# Side-chain swaps in a nanobody against a Streptomyces ANTAR domain protein

The target, an ANTAR domain-containing protein from Streptomyces: MRAGEVAWGDDLLDPAVVELRAEIARLRRGLSDRAVIDQALGMMMALVPCPHEQAGDLLMDVARRCGLSRREVAVALVATSEGSPFPEHLDHALRGALRRLHKAEGKS

The starting nanobody: EVQLVESGGGLVEAGGSLRLSCVASGLFAQYYDRAWFRQVPGQEREFVSHIRSDDGSTYYADSVKGRFTISRDNAKNAMYLQMNELKPDDTAVYYCAALLLGNPDYRRASAYGFWGQGTQVTVSS

Predicted starting complex, target first:
């Protein structure tokens, strides 16, 4: 027992430890989100095919039109490579995005 | 990537009929318009017919209008060309081809990104 000890006993309540754990959690979520988005971009680059920038534009277009995050669209797209059906509303949005992509290329 | 396999070619007498099939595979196959082209040795590929993936609109070369009908079965990722009233001039290798939807250049072979290996159609007189 240490007389005059500063209250160091509960590391779970230490503000510095709480902040570091929150930062680690944010970084882990960011890495996970980037991984699935990168998989979806790679699929579009290979399967459409298209350059990386255009794959990003397609993903964002679908996400915006469906009111979803890019992550949510990417999860659905990657799931199709594992045999899951692509949801009809995402399929419809992707068709529109592909038409708009070609239209933009025609203007240049 | 889209892979295309044609079938249904053969030898038929003038005035007869054939039905060509084209089965597509690949994750994004449904996002491509489909077409038939044909080629006689020593000549460039000639546009025959096109079907849009989004609304099913069909287009034909003047030389085949009224005799040929393009159709699709989306559940099977399949496209068909019903060829009636065949003429010796229809003799060619027939190719299935895929064009990213929205591209307006559907009559130009150079616009198509994916091609089958072709099926021979021979019309005897």
């Amino acid at each position: 027992m240490r007389a005059g000890e500063v209250a160091w006993g509960d590391d779970l309540l230490d503000p510095a430890v709480v902040e570091l754990r929150a930062e680690i959690a944010r970084l882990r979520r960011g890495l996970s989100d980037r991984a699935v988005i990168d998989q979806a971009l790679g699929m579009m680059m290979a399967l459409v095919p298209c350059p990386h920038e255009q794959a990003g534009d397609l993903l964002m277009d679908v996400a915006r039109r469906c009111g979803l995050s890019r992550r949510e669209v990417a999860v659905a797209l990657v799931a199709t490579s594992e045999g899951s059906p692509f949801p009809e509303h995402l399929d419809h949005a992707l068709r529109g995005a592909l038409r708009r992509l070609h239209k933009a290329e025609g203007k240049s | 990537e889209v892979q295309l396999v044609e079938s249904g070619g053969g030898l038929v007498e003038a005035g007869g009929s054939l039905r060509l099939s084209c089965v597509a595979s690949g994750l994004f196959a449904q996002y491509y318009d489909r077409a038939w082209f044909r080629q006689v040795p020593g000549q460039e590929r000639e546009f025959v017919s096109h079907i849009r993936s989004d609304d099913g609109s069909t287009y034909y070369a003047d030389s085949v209008k009224g005799r040929f009908t393009i159709s699709r079965d989306n559940a099977k990722n399949a496209m068909y060309l019903q060829m009636n009233e065949l003429k010796p001039d229809d003799t060619a290798v027939y190719y299935c081809a895929a064009l990213l939807l929205g591209n307006p250049d559907y009559r130009r072979a150079s616009a198509y990104g994916f091609w089958g290996q072709g099926t021979q159609v021979t019309v005897s007189s």

The nanobody's CDR1 begins against target Leu47, Val48 and Leu77 and reaches a helical stretch running from Asp91 to His102. CDR2 meets that stretch at Arg99, while CDR3 lies along it and also touches Val48 and Pro49. Residues are numbered sequentially along each chain, without an antibody numbering scheme.

All structures and binding outcomes here are computed, and none has been tested by experiment. Each candidate is made from, and compared with, the parent sequence, meaning the best design up to that point.

## Phe28Val

Binder Phe28, in CDR1, rests against target Leu47 and Leu77. What happens when valine takes its place?

The candidate ranks lower, and no reliable binding pose emerges. Valine is hydrophobic too, but is probably too short to cover both leucines.

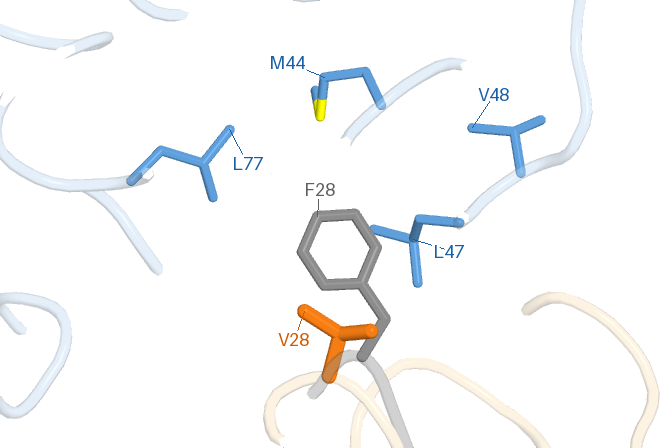
Phe28Val near target Leu47, Val48 and Leu77, with the old side chain gray, the new one orange and target residues blue. Dashes in these pictures mark polar contacts in a single prediction; a bond that most other predictions lack is treated as absent in the text.

## Leu27Asn and Asn103Tyr

Binder Leu27 in CDR1 contacts target Leu47, and Asn103 in CDR3 lies against target His102. How does a candidate with asparagine at 27 and tyrosine at 103 fare?

It is expected to be a weaker binder, and its placement is uncertain. A polar amide may suit Leu47 poorly, or the ring may crowd His102, but this pair cannot separate the two.

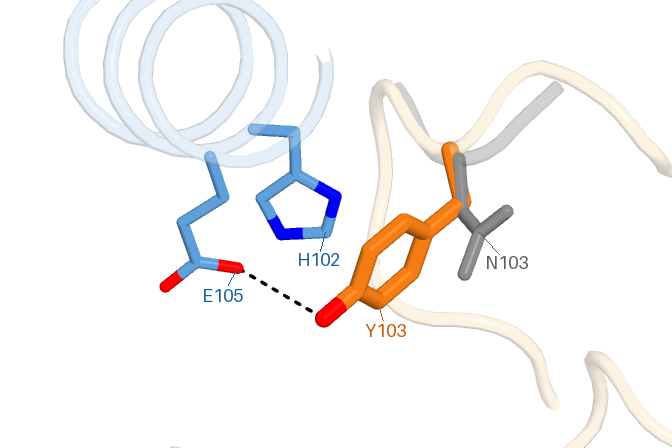
Asn103Tyr beside target His102 and Glu105.

## Tyr32Trp and Gly102Leu

In CDR1, binder Tyr32 hydrogen-bonds to the backbone of target Leu47 and Val48. In CDR3, Gly102 only grazes target Arg99 and His102. What follows from enlarging both?

The pair underperforms in silico and yields no dependable pose. Tryptophan lacks tyrosine's hydroxyl, and leucine restricts a backbone that glycine leaves flexible. Either could be responsible.

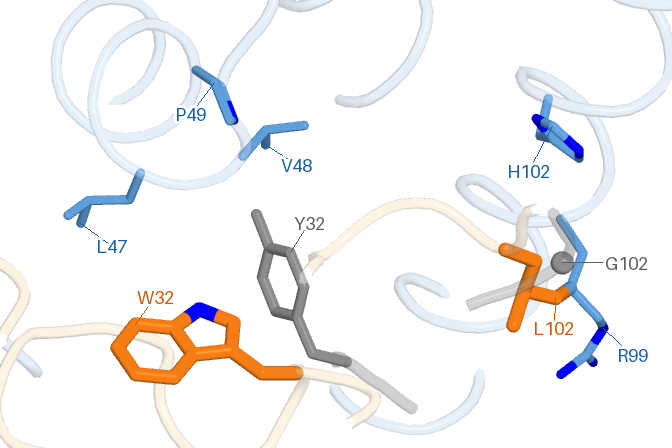
Tyr32Trp and Gly102Leu with target Leu47, Val48, Pro49, Arg99 and His102.

## Asn103Tyr

What does tyrosine do by itself in place of binder Asn103, the CDR3 residue against target His102?

The swap is predicted to be deleterious, again without a trustworthy pose. The loop may accommodate a small polar residue better than a large ring. This swap could account for the earlier paired result, leaving the effect of Leu27Asn unknown.

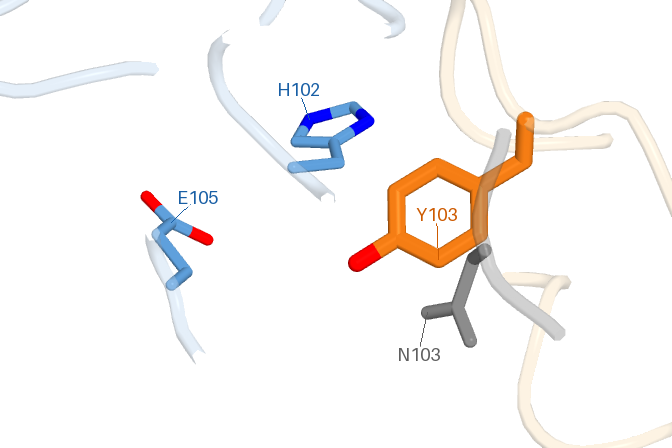
Asn103Tyr as a single swap, near target His102 and Glu105.

## Tyr32Asp

Binder Tyr32 reaches the backbone of target Leu47 and Val48 with its hydrogen bonds. How does another polar residue, aspartate, compare?

Predicted affinity is far lower, and the nanobody finds no convincing position. Aspartate is much shorter, cannot normally donate a side-chain hydrogen bond, and brings a charge to a hydrophobic patch, all plausible costs.

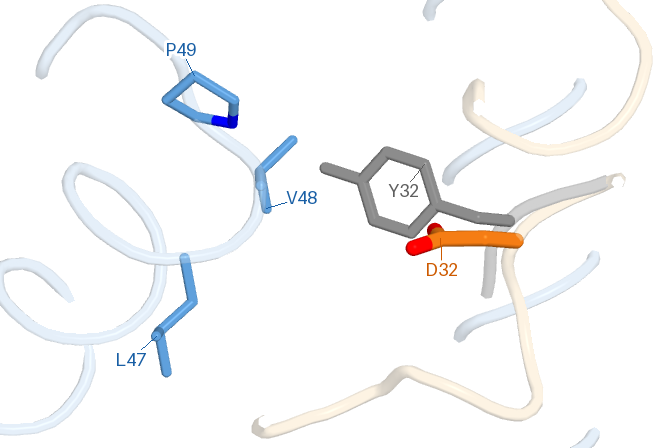
Tyr32Asp laid onto the parent's pose, with target Leu47, Val48 and Pro49.

## Asp54Tyr

Binder Asp54, in CDR2, forms a salt bridge with target Arg99. What is the effect of tyrosine here?

This candidate ranks far lower, with no well-defined pose. The swap removes a charge and adds bulk at once, so it cannot show that the salt bridge matters. The ring may simply not fit.

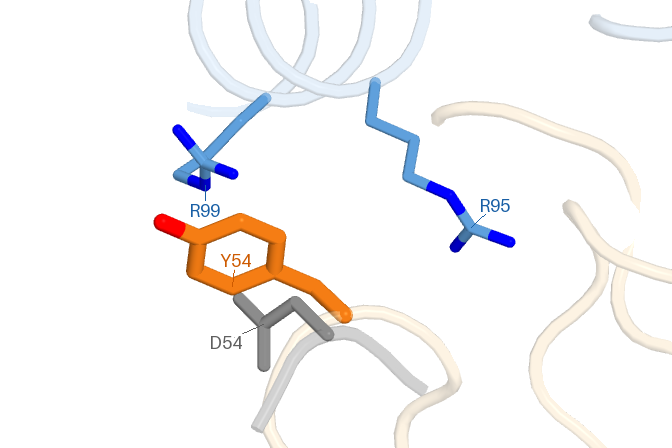
Asp54Tyr near target Arg95 and Arg99.

## Asn103Leu and Pro104Thr

Binder Asn103 and Pro104 both sit against target His102. How does CDR3 respond to leucine and threonine at these positions?

The candidate is expected to bind more weakly, and its docking is unresolved. Losing proline's rigidity or asparagine's polar group could disturb the loop, though neither swap is isolated.

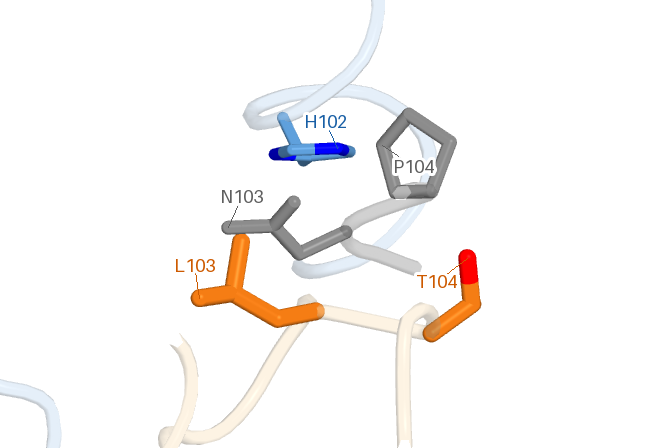
Asn103Leu and Pro104Thr beside target His102.

## Leu101Ile and Gly113Arg

In CDR3, binder Leu101 lies on target Arg95, Leu98 and Arg99, while Gly113 makes no lasting contact. What do isoleucine and arginine bring?

Together they outperform the parent sequence in silico, and both are carried forward. Ile101 keeps Arg95 and Leu98 but loses Arg99. Arg113 hydrogen-bonds to the backbone of target Ala46 and leans on Pro49. That added anchor is a plausible explanation, but the credit belongs to the pair.

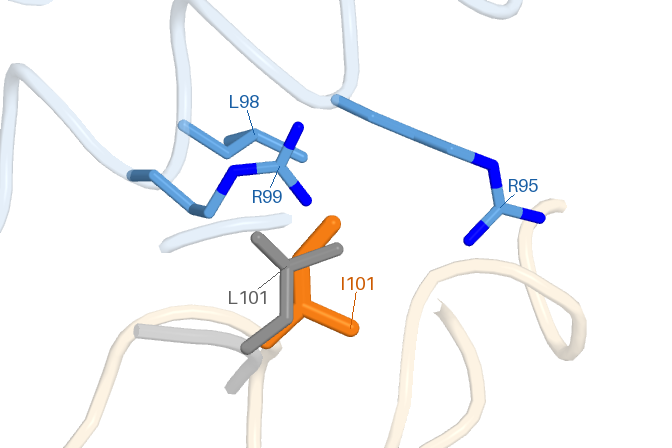
Leu101Ile with target Arg95, Leu98 and Arg99.

## Tyr31Phe

Binder Tyr31, in CDR1, hydrogen-bonds to target Asp91 and nestles against that residue, Leu94, Arg95 and Leu98. What happens without its hydroxyl?

Predicted affinity is higher, and Phe31 joins the parent sequence. The hydrogen bond goes, but the ring keeps its neighbors and adds target Phe86. Binder Phe28 also reaches Phe86, and Arg113 gains a hydrogen bond to the target's Leu47 backbone. A wholly nonpolar ring probably settles better among these hydrophobic residues.

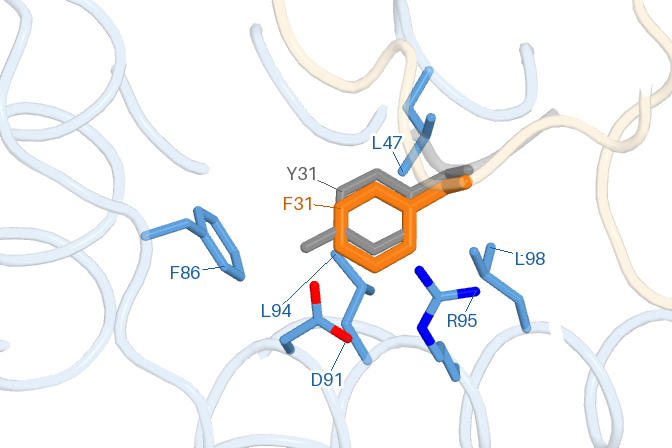
Tyr31Phe among target Leu47, Phe86, Asp91, Leu94, Arg95 and Leu98.

## Asp54Ala

Binder Asp54 still pairs with target Arg99. How does alanine fare in this CDR2 position?

The swap is predicted to be beneficial and is kept. The pose shifts, leaving Ala54 only brushing target Glu88, Asp91 and Arg95. Binder Gln30 trades its backbone hydrogen bond with Arg95 for one to the backbone of Ser84, and gains contact with Thr80. Binder Phe28 leaves Phe86 for Ala46, and Phe31 releases Asp91.

The salt bridge thus appears dispensable. A small neutral residue may allow a better seating that neither aspartate nor bulky tyrosine permits.

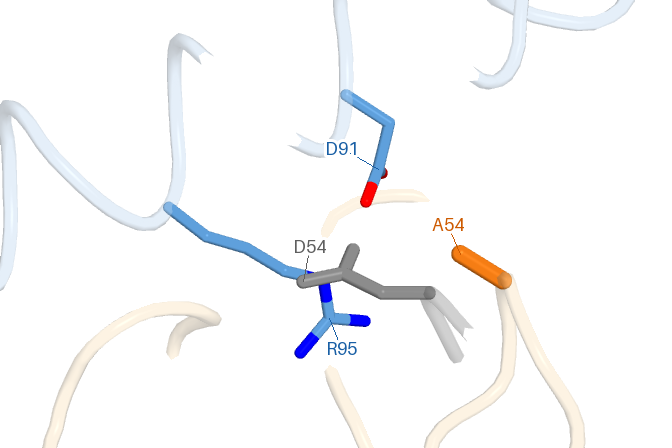
Asp54Ala near target Asp91 and Arg95, with the earlier binder laid onto the candidate's pose.

## Arg52Asn

Binder Arg52, in CDR2, sits close to target Arg95, which is also positive. What does asparagine change?

This candidate is expected to be a stronger binder and becomes the parent sequence. Asn52 hydrogen-bonds to Arg95, as does the neighboring binder Ser53. Replacing charge repulsion with a hydrogen-bond acceptor is the likely reason.

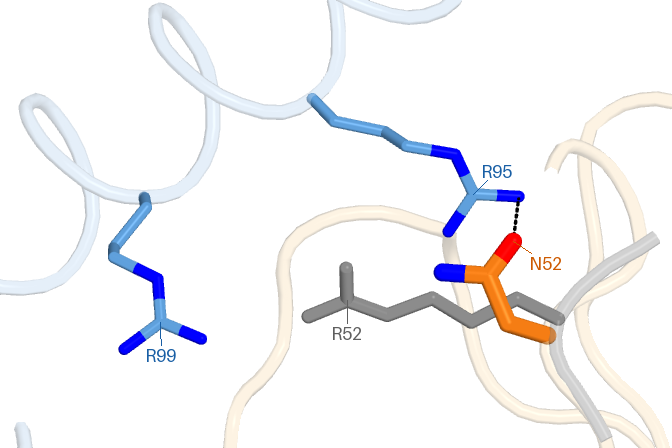
Arg52Asn with target Arg95 and Arg99.

## Leu100Phe

Binder Leu100, in CDR3, is now tucked against target Leu47, Val48 and Leu98. How does phenylalanine do in this hydrophobic spot?

It underperforms by a wide margin in silico. Phe100 touches the same residues, but CDR1 is disturbed: Phe28 loses target Ala46, Phe31 loses Leu77, and Tyr32 loses Leu47. New contacts from binder Phe28 to Ser81 and Ala54 to Arg95 apparently do not compensate. The larger ring may wedge the surfaces apart.

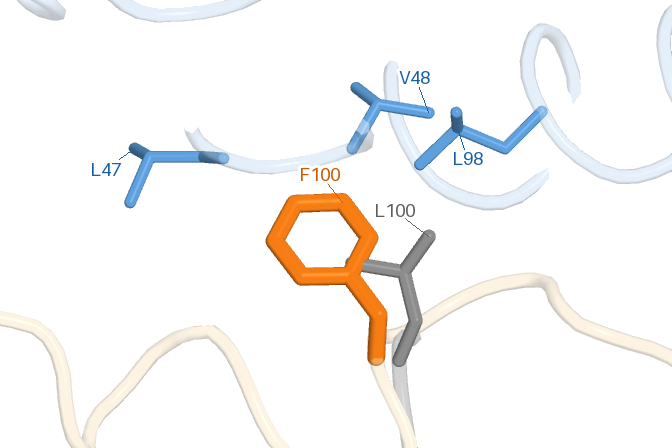
Leu100Phe against target Leu47, Val48 and Leu98.

## Ile101Val and Asp105Ser

In CDR3, binder Ile101 covers target Leu94, Arg95 and Leu98, while Asp105 hardly meets target His102 and Ser108. What comes of shortening both?

The candidate ranks lower. Val101 retains only Arg95, and binder Gln30 loses target Pro85. In exchange, binder Ser105 and Tyr32 gain hydrogen bonds to the target backbone at Ser108 and Leu47 respectively, and Ala54 meets Arg95. Lost packing on the two leucines may outweigh these gains, though the swaps are not tested separately.

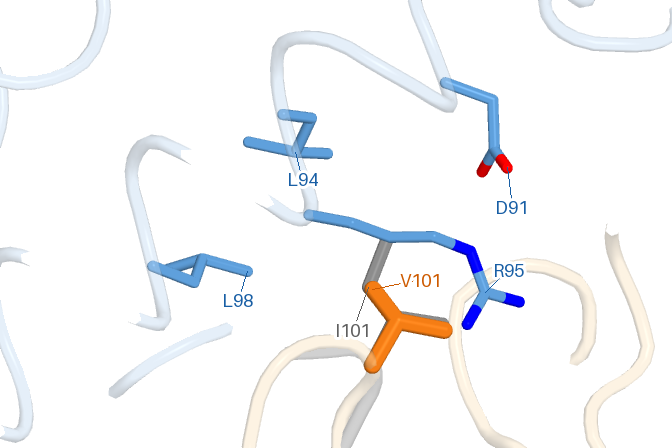
Ile101Val with target Asp91, Leu94, Arg95 and Leu98.

## Leu27Ile

Binder Leu27, in CDR1, now rests on target Ser81. What difference does its isomer make?

The swap is predicted to be neutral, so leucine stays. Ile27 only skims target Thr80 and Ser81, and binder Tyr32 gains a hydrogen bond to the Leu47 backbone. The exact branching seems to matter little here.

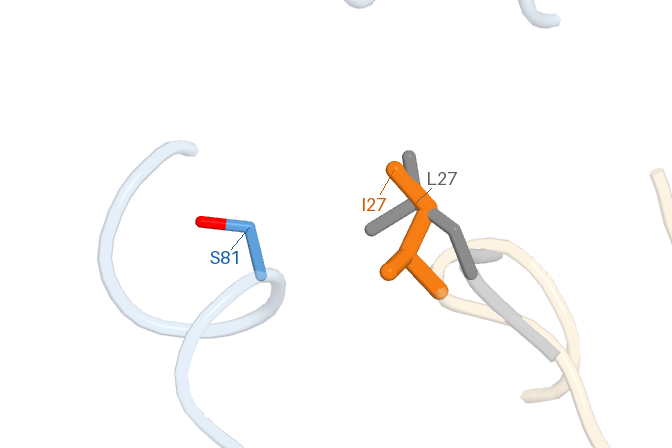
Leu27Ile beside target Ser81.

## Leu100Gly

What happens when glycine replaces binder Leu100, which contacts target Leu47, Val48 and Leu98?

Predicted affinity is much lower, and no credible pose remains. Glycine probably leaves a cavity and loosens CDR3. Taken with phenylalanine, this suggests a space closely matched to leucine.

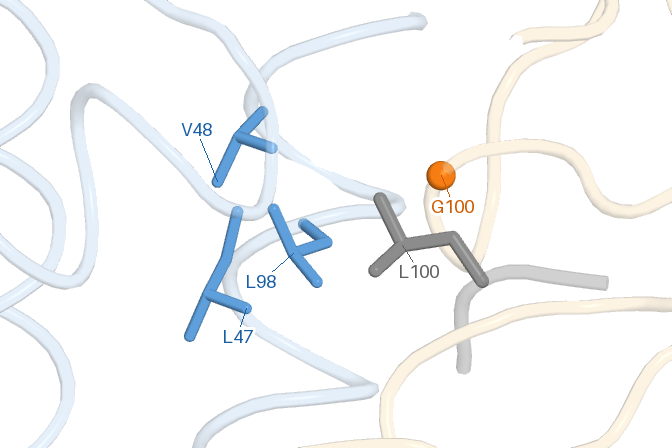
Leu100Gly near target Leu47, Val48 and Leu98.

## Ser53Val

Binder Ser53, in CDR2, hydrogen-bonds to target Arg95. How does nonpolar valine compare?

It ranks about level with the parent sequence, which keeps serine. Val53 makes only a glancing contact with Arg95. The lost bond seems to count for little, perhaps because binder Asn52 and Asp33 also engage that arginine.

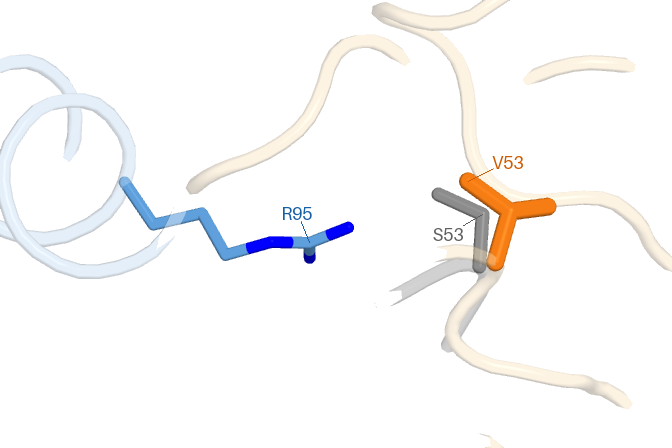
Ser53Val beside target Arg95.

## The resulting design

The best design overall carries Tyr31Phe, Arg52Asn, Asp54Ala, Leu101Ile and Gly113Arg. It ranks far higher than the starting nanobody, and its interface is predicted with confidence.

Its sequence: EVQLVESGGGLVEAGGSLRLSCVASGLFAQFYDRAWFRQVPGQEREFVSHINSADGSTYYADSVKGRFTISRDNAKNAMYLQMNELKPDDTAVYYCAALLIGNPDYRRASAYRFWGQGTQVTVSS

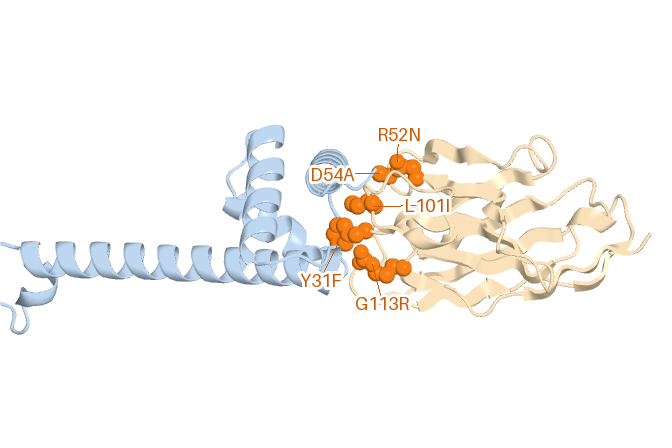
The final complex, with the target pale blue, the binder pale orange and side chains that differ from the start as orange spheres.

## What this target wants

The predictions favor close hydrophobic packing on target Leu47, Val48, Phe86, Leu94 and Leu98. The binder supplies it with phenylalanines at 28 and 31, tyrosine at 32, leucine at 100 and isoleucine at 101. Position 100 looks especially sensitive to size.

Around this core, the favored design hydrogen-bonds to the target backbone, through binder Gln30 at Ser84 and Phe86 and through Arg113 at Leu47 and Val48. Arg113 is supported only together with Ile101. Target Arg95 is met by acidic or neutral polar partners, binder Asp33 and Asn52, with a small alanine nearby at 54. Positions 27 and 53 tolerate the modest changes tried in single swaps.

The predictions disfavor a positive charge at 52, aspartate at 32, valine at 28, glycine at 100, and aromatic rings at 54, 100 or 103. They also caution against protecting every polar contact, since the design ranks higher after giving up both the hydrogen bond to target Asp91 and the salt bridge to Arg99.